# A minibinder against a bacterial four-helix bundle

A tryptophan on one helix of a bacterial four-helix bundle protein marks the site considered here. A leucine lies one turn beyond it, and the protein's N-terminal segment contributes a phenylalanine and a proline. All structures and binding effects below are computational predictions, with no experiment behind them.

Target sequence: MVRQPQHFPLWRDANRLLLAIEQAMRDFPRYHKYTLGTDLRRQAMAICQLVRRAAPRGDDQVARVTQLVEAVDDLKLQIQLGKELQAFQSFKHFQAISELVVAVGKQSGGWRTLVPGLACPV

Starting binder: MSKKKILTKEEAVEAIRKLAKELGIDDPESKETLAQMVFGSLIANGNVEIPNGDKKEAFEWIIEKLAQ

Backbone model:
């Protein structure tokens, strides 16, 4: 049983990402806050939960880490949409979010390569 | 003067041990998950040497050393 997953670096980076998104929501334009902004917050929360759920070793770990990788890729697209809509009012907030989502993506992608599993190469 | 830090797999084991101690992670399953995440990150960033490119063999070696 994996104990205290909240101490793992990937989990901490995922939480930092969620908090950075929450900070950016404070000045997100109202038109986008309750649509894209809600989606961003939900996706970041789901990523934190996926990191926790993927931590235990077992036959389905590869599937859970794969879901995590896909969720991070989806969040990257949502963040880019926010940039294109000019919804991020602070470049510093956008930069921090962008750096964190890239870091979480690299860590989760690297993690997936080491998880033994039942997945076929095909 | 900037340099990319590239660890040997022996140095990666010591980095994982040090991090486990700093985080208070002492049970074997949690250490193995920590190793998966940390070694995976090192690979993704190009910060560790992988003999013959065999990531899984290097990871199994790391797990064996962490159990000692």
């Amino acid at each position: 049983m994996v104990r205290q997953p909240q101490h793992f670096p990937l989990w901490r980076d995922a939480n930092r990402l969620l908090l950075a998104i929450e900070q950016a929501m404070r000045d997100f334009p109202r038109y986008h806050k309750y649509t894209l902004g809600t989606d961003l917050r939900r996706q970041a929360m789901a990523i934190c939960q996926l990191v926790r759920r993927a931590a235990p070793r077992g036959d389905d770990q590869v599937a859970r880490v794969t879901q995590l990788v896909e969720a991070v890729d989806d969040l990257k697209l949502q963040i880019q949409l926010g940039k294109e809509l000019q919804a991020f009012q602070s470049f510093k907030h956008f930069q921090a979010i962008s750096e964190l989502v890239v870091a979480v993506g690299k860590q989760s992608g690297g993690w997936r390569t080491l998880v033994p599993g039942l997945a076929c190469p095909v | 003067m900037s340099k990319k830090k590239i660890l040997t797999k022996e140095e990666a084991v010591e980095a994982i041990r040090k991090l486990a101690k700093e985080l208070g992670i002492d049970d074997p399953e949690s250490k193995e998950t920590l190793a998966q995440m940390v070694f995976g990150s090192l690979i993704a960033n190009g910060n560790v040497e992988i003999p013959n490119g065999d990531k899984k063999e290097a990871f199994e070696w790391i797990i064996e050393k962490l159990a000692q």

The 68-residue binder lays its helix 2 across target F8, W111 and L114, with helices 1 and 3 supplying the flanks. Each step mutates the binder and compares the result with the reference, the best design so far.

## Helix 2, from the edges inward

Under E29D, the predicted affinity of this binder does not move appreciably. Early in helix 2, the glutamate hydrogen-bonds to the backbone of target M1 and R57 and rests against target M1 and V2. The shorter aspartate trades these contacts for a salt bridge with R57, apparently an even exchange. E29 stays.

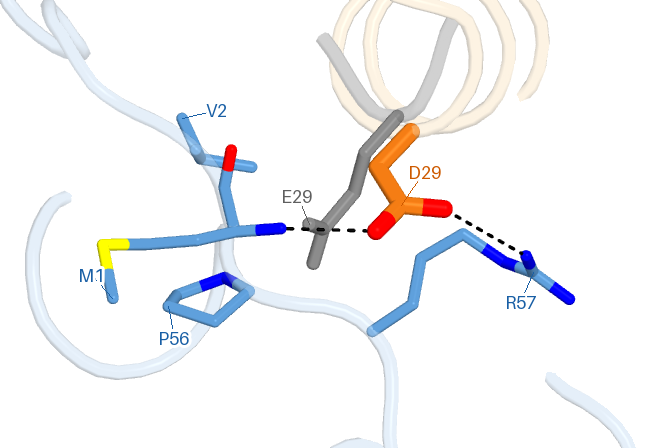
E29D beside target M1, V2 and R57, with the old side chain gray, the new one orange and target residues blue. These views use one predicted model apiece and draw its polar contacts as dashes; the text counts only contacts that most of the models share.

A44W likely leaves complex formation unaffected. Near the other end of helix 2, alanine touches target K106, and tryptophan extends that contact to target G109, G110 and T113. Covering more surface does not by itself help, and the mutation is set aside.

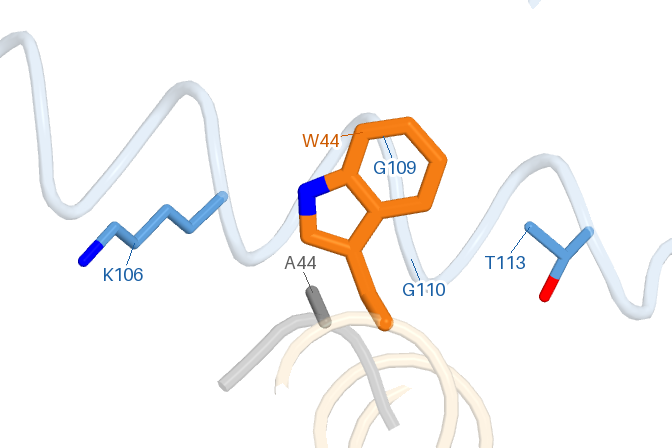
A44W with target K106, G109, G110 and T113.

Predicted affinity for the Q36V variant goes down sharply. In the middle of helix 2, glutamine lies against target W111 and hydrogen-bonds to both it and target Q61. Valine is shorter, has no polar group and suits a helix less well, any of which could explain why the variant has no reliably modelled position on the target. Q36 is retained.

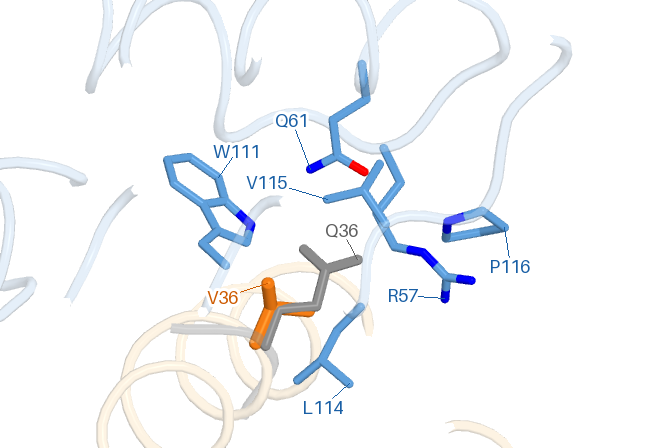
Q36V laid onto the earlier design's pose, near target Q61, W111 and L114.

## Around the target's tryptophan helix

For K56R, predicted target affinity is higher than that of the reference. The helix 3 lysine only grazes target T113, whereas arginine hydrogen-bonds to the backbone of target V115. Backbone carbonyls are often free where a helix ends, and the long reach and multiple donors of arginine plausibly suit them. This variant becomes the reference.

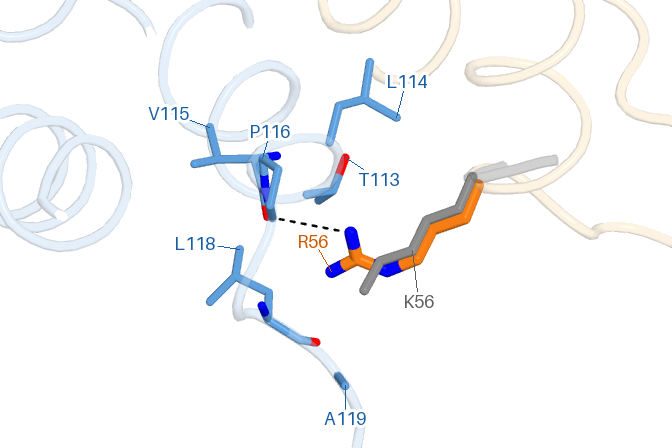
K56R with target T113, L114, V115 and P116.

Versus the reference, Q36D/M37S is predicted to bind far worse. Binder Q36 had hydrogen-bonded to target Q61 and W111, while its neighbor M37 lay against target F8 and W111. With both shortened, no dependable arrangement of the complex emerges. The pair probably leaves this aromatic patch poorly filled, although the two effects cannot be separated. Neither mutation is kept.

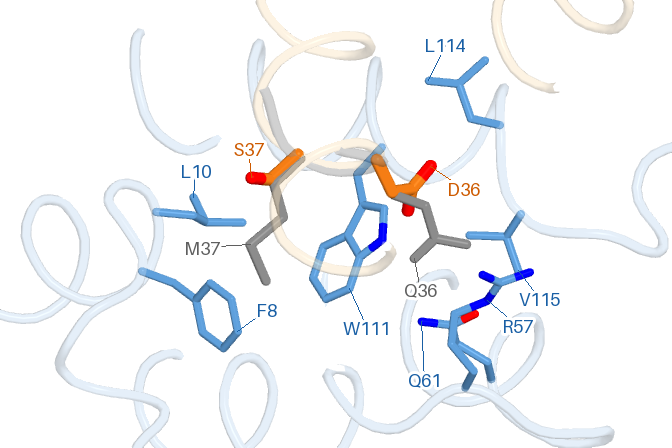
Q36D/M37S laid onto the earlier design's pose, near target F8, Q61 and W111.

The predicted outcome of M37Q is a large gain in binding. Glutamine keeps the contact with target W111 and meets target L10 in place of F8. The surroundings adjust too: binder S30 gains a hydrogen bond to the backbone of target R3 and binder L19 settles against target P9, while binder L23, I25 and L34 lose contacts with target H7 or P9.

Glutamine has nearly the reach of methionine but ends in a polar amide. It may let the binder seat better against the N-terminal segment, though no single contact explains the size of the gain. M37Q joins the reference.

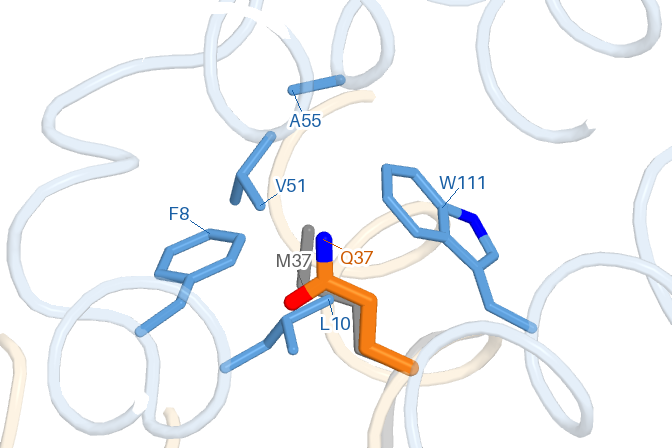
M37Q with target F8, L10 and W111.

## The target's N-terminal segment

Under L19R, predicted affinity moves downward. The helix 1 leucine rests on the ring of target P9, which arginine scarcely reaches, and binder S41 also loses touch with target Q107. A proline ring offers nonpolar surface and no countercharge, so leucine is probably the better match. It stays.

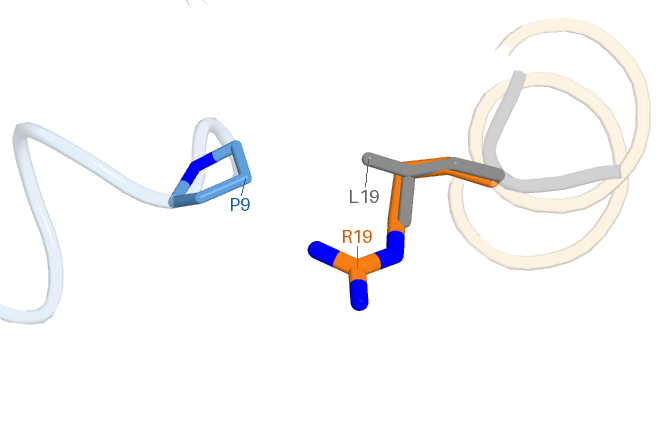
L19R beside target P9.

I25W likely disfavors complex formation, and strongly. Isoleucine, in the loop between helices 1 and 2, sits against target F8. With tryptophan there, the binder's placement becomes uncertain. The indole may be too bulky for the space, and the mutation is dropped.

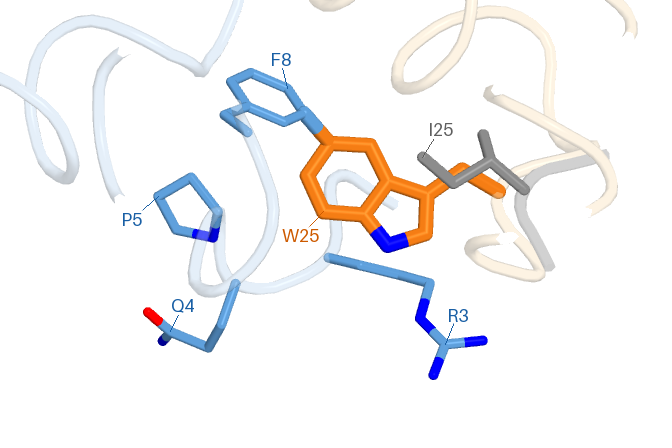
I25W with target R3, Q4, P5 and F8.

## The flanks at target L114 and R57

Predicted affinity for the F59A variant goes down steeply, although both side chains on helix 3 touch target L114. Binder Q36 gains a contact with L114 but loses its hydrogen bond to target Q61, while binder R56 leaves L114 and bonds to the backbone of target V115. Removing the ring probably leaves a gap that unsettles these neighbors. F59 remains in the reference.

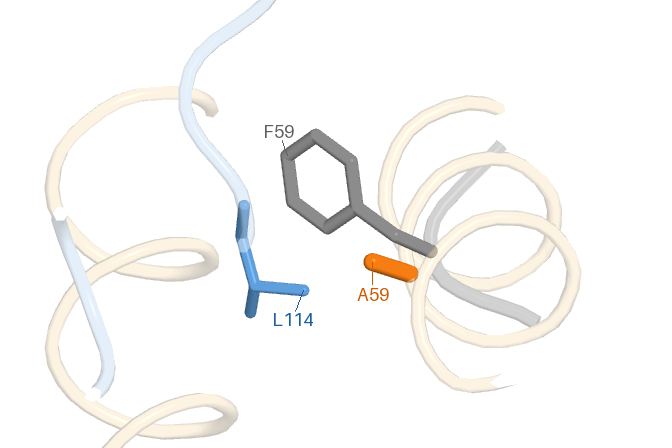
F59A beside target L114.

For E29D, now in a binder carrying R56 and Q37, predicted affinity is again similar to that of the reference. Aspartate once more forms a salt bridge with target R57 and gives up the glutamate's contacts with target M1 and V2 and its backbone hydrogen bonds. Either acid seems to serve at this edge, and E29 stays.

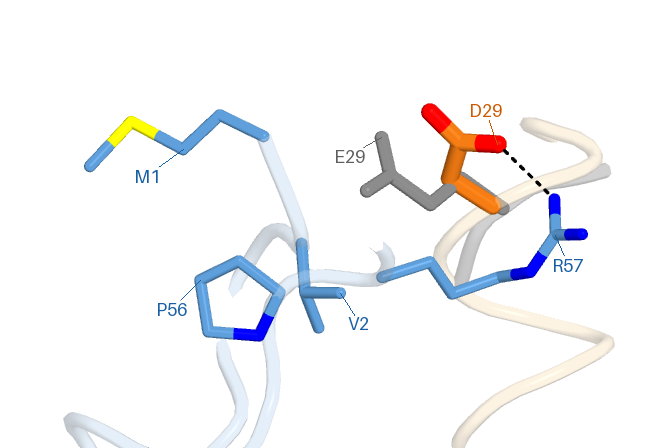
E29D with target M1, V2, P56 and R57.

Versus the reference, D27E/Q36L is expected to bind much worse, and the model cannot place it with confidence. The loop residue D27 had touched target R3, and lengthening it preserves its charge. Leucine at binder position 36 cannot hydrogen-bond to target Q61 or W111. The valine result makes that loss the likelier cause, but D27E is not tested alone. Both are discarded.

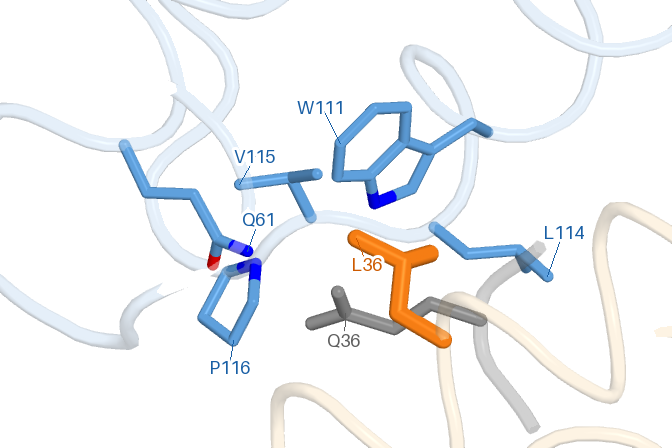
Q36L laid onto the earlier design's pose, near target Q61, W111 and L114.

The predicted outcome of S41A/F59L is a gain in binding. Alanine on helix 2 keeps the serine's contact with target Q107, and leucine on helix 3 keeps the phenylalanine's contact with target L114. Binder K55 now reaches L114 too, while binder R56 loses a hydrogen bond to that residue's backbone and binder E29 loses some contact with target R57.

Alanine favors helix formation, and leucine supplies nonpolar bulk that alanine at position 59 lacked. Either could contribute, so the credit belongs to the pair, and both enter the reference.

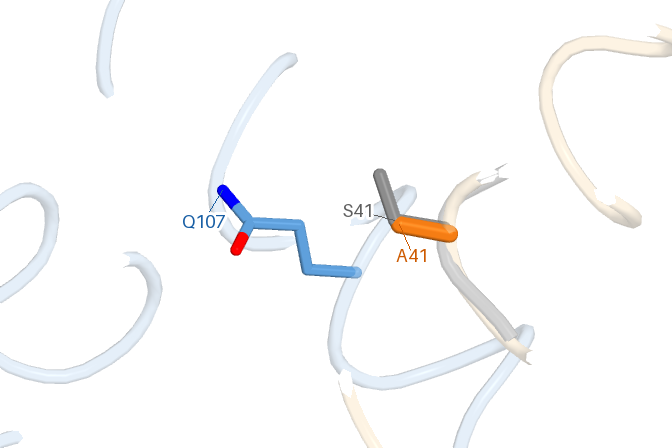
S41A beside target Q107.

## Along helix 2 and its neighbors

Under L19K/Q36M, predicted affinity moves downward. Lysine still touches target P9, and methionine spreads across target W111, L114, V115 and P116. However, the glutamine's hydrogen bonds to target Q61 and W111 disappear, as do those from binder S30 and T33 to the backbone of target R3 and A55. Wider nonpolar contact appears not to repay these losses, though the charge at position 19 may also cost something. The reference stands.

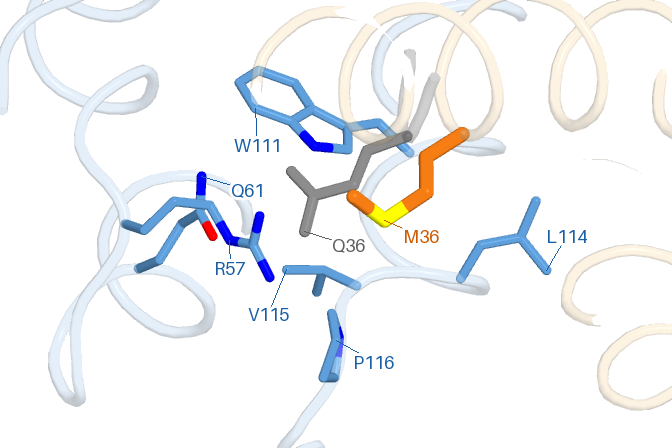
Q36M with target Q61, W111, L114, V115 and P116.

N45S likely leaves complex formation unaffected. At the end of helix 2, asparagine and serine both merely brush target K106, so there seems little to gain or lose. N45 is retained.

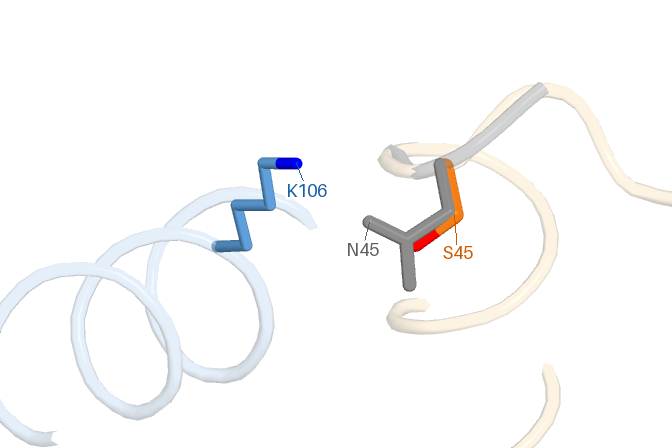
N45S beside target K106.

Predicted affinity for the Q36M variant, this time without L19K, goes down sharply, and no trustworthy pose is found. Methionine roughly matches glutamine in length, so the missing hydrogen bonds to target Q61 and W111 are the probable cause. The contacts do not explain why the double mutant suffers less. Q36 stays.

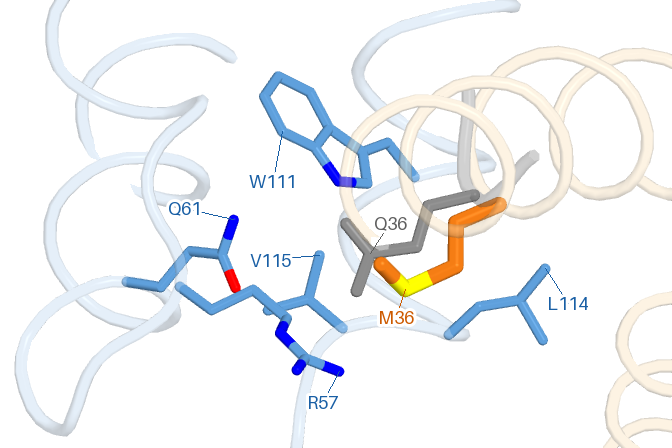
Q36M with target R57, Q61, W111 and L114.

For S30F/Q37M, predicted target affinity is far lower than that of the reference. Phenylalanine, early in helix 2, lies against target F8, A55 and P56 but forfeits the serine's hydrogen bond to the backbone of target R3. Methionine adds target F8 to the L10 and W111 contacts, while binder A41 parts from target Q107. Reversing the favorable M37Q mutation plausibly accounts for some of the loss, so the share due to S30F is unknown. Neither is adopted.

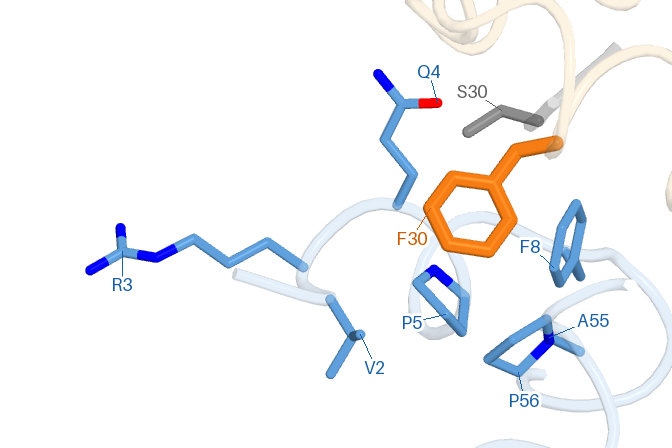
S30F with target R3, F8, A55 and P56.

## The whole interface

The best design carries M37Q/S41A/K56R/F59L. It is predicted to bind far better than the starting binder, and its interface is modelled with confidence.

Final binder: MSKKKILTKEEAVEAIRKLAKELGIDDPESKETLAQQVFGALIANGNVEIPNGDKREALEWIIEKLAQ

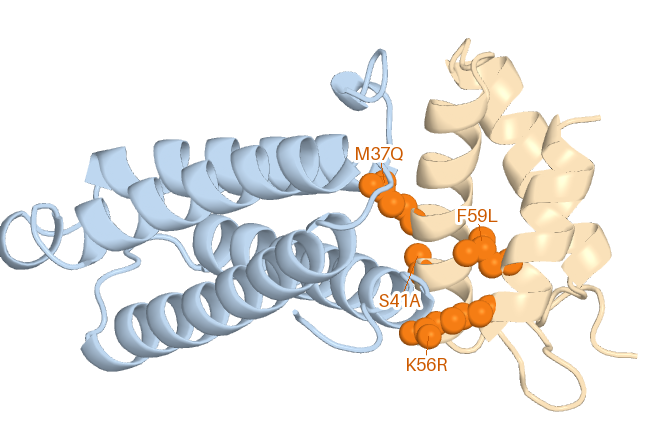
The final complex, with the target pale blue, the binder pale orange and side chains that differ from the start as orange spheres.

At the center, the predictions favor two binder glutamines: Q36, hydrogen-bonded to target Q61 and W111, and Q37, lying against target L10 and W111. Every variant that replaces Q36 fares worse, and methionine is the poorer choice at 37 despite the nonpolar surroundings.

Around this pair, they favor aliphatic side chains of moderate size, with binder L19 on target P9, I25 on target F8 and L59 on target L114, the last adopted together with the small A41 against target Q107. Binder F39 and I43 also cover L114, although neither is varied. Backbone hydrogen bonds complete the interface, from binder S30 and T33 to target R3 and A55, and from binder R56 to the end of the tryptophan's helix, at target T113 in the final model.

Binder positions 29, 44 and 45 tolerate the replacements tried. The changes to avoid, on these predictions, are a positive charge at 19, tryptophan at 25, alanine at 59, and any trade of the central glutamines for nonpolar side chains.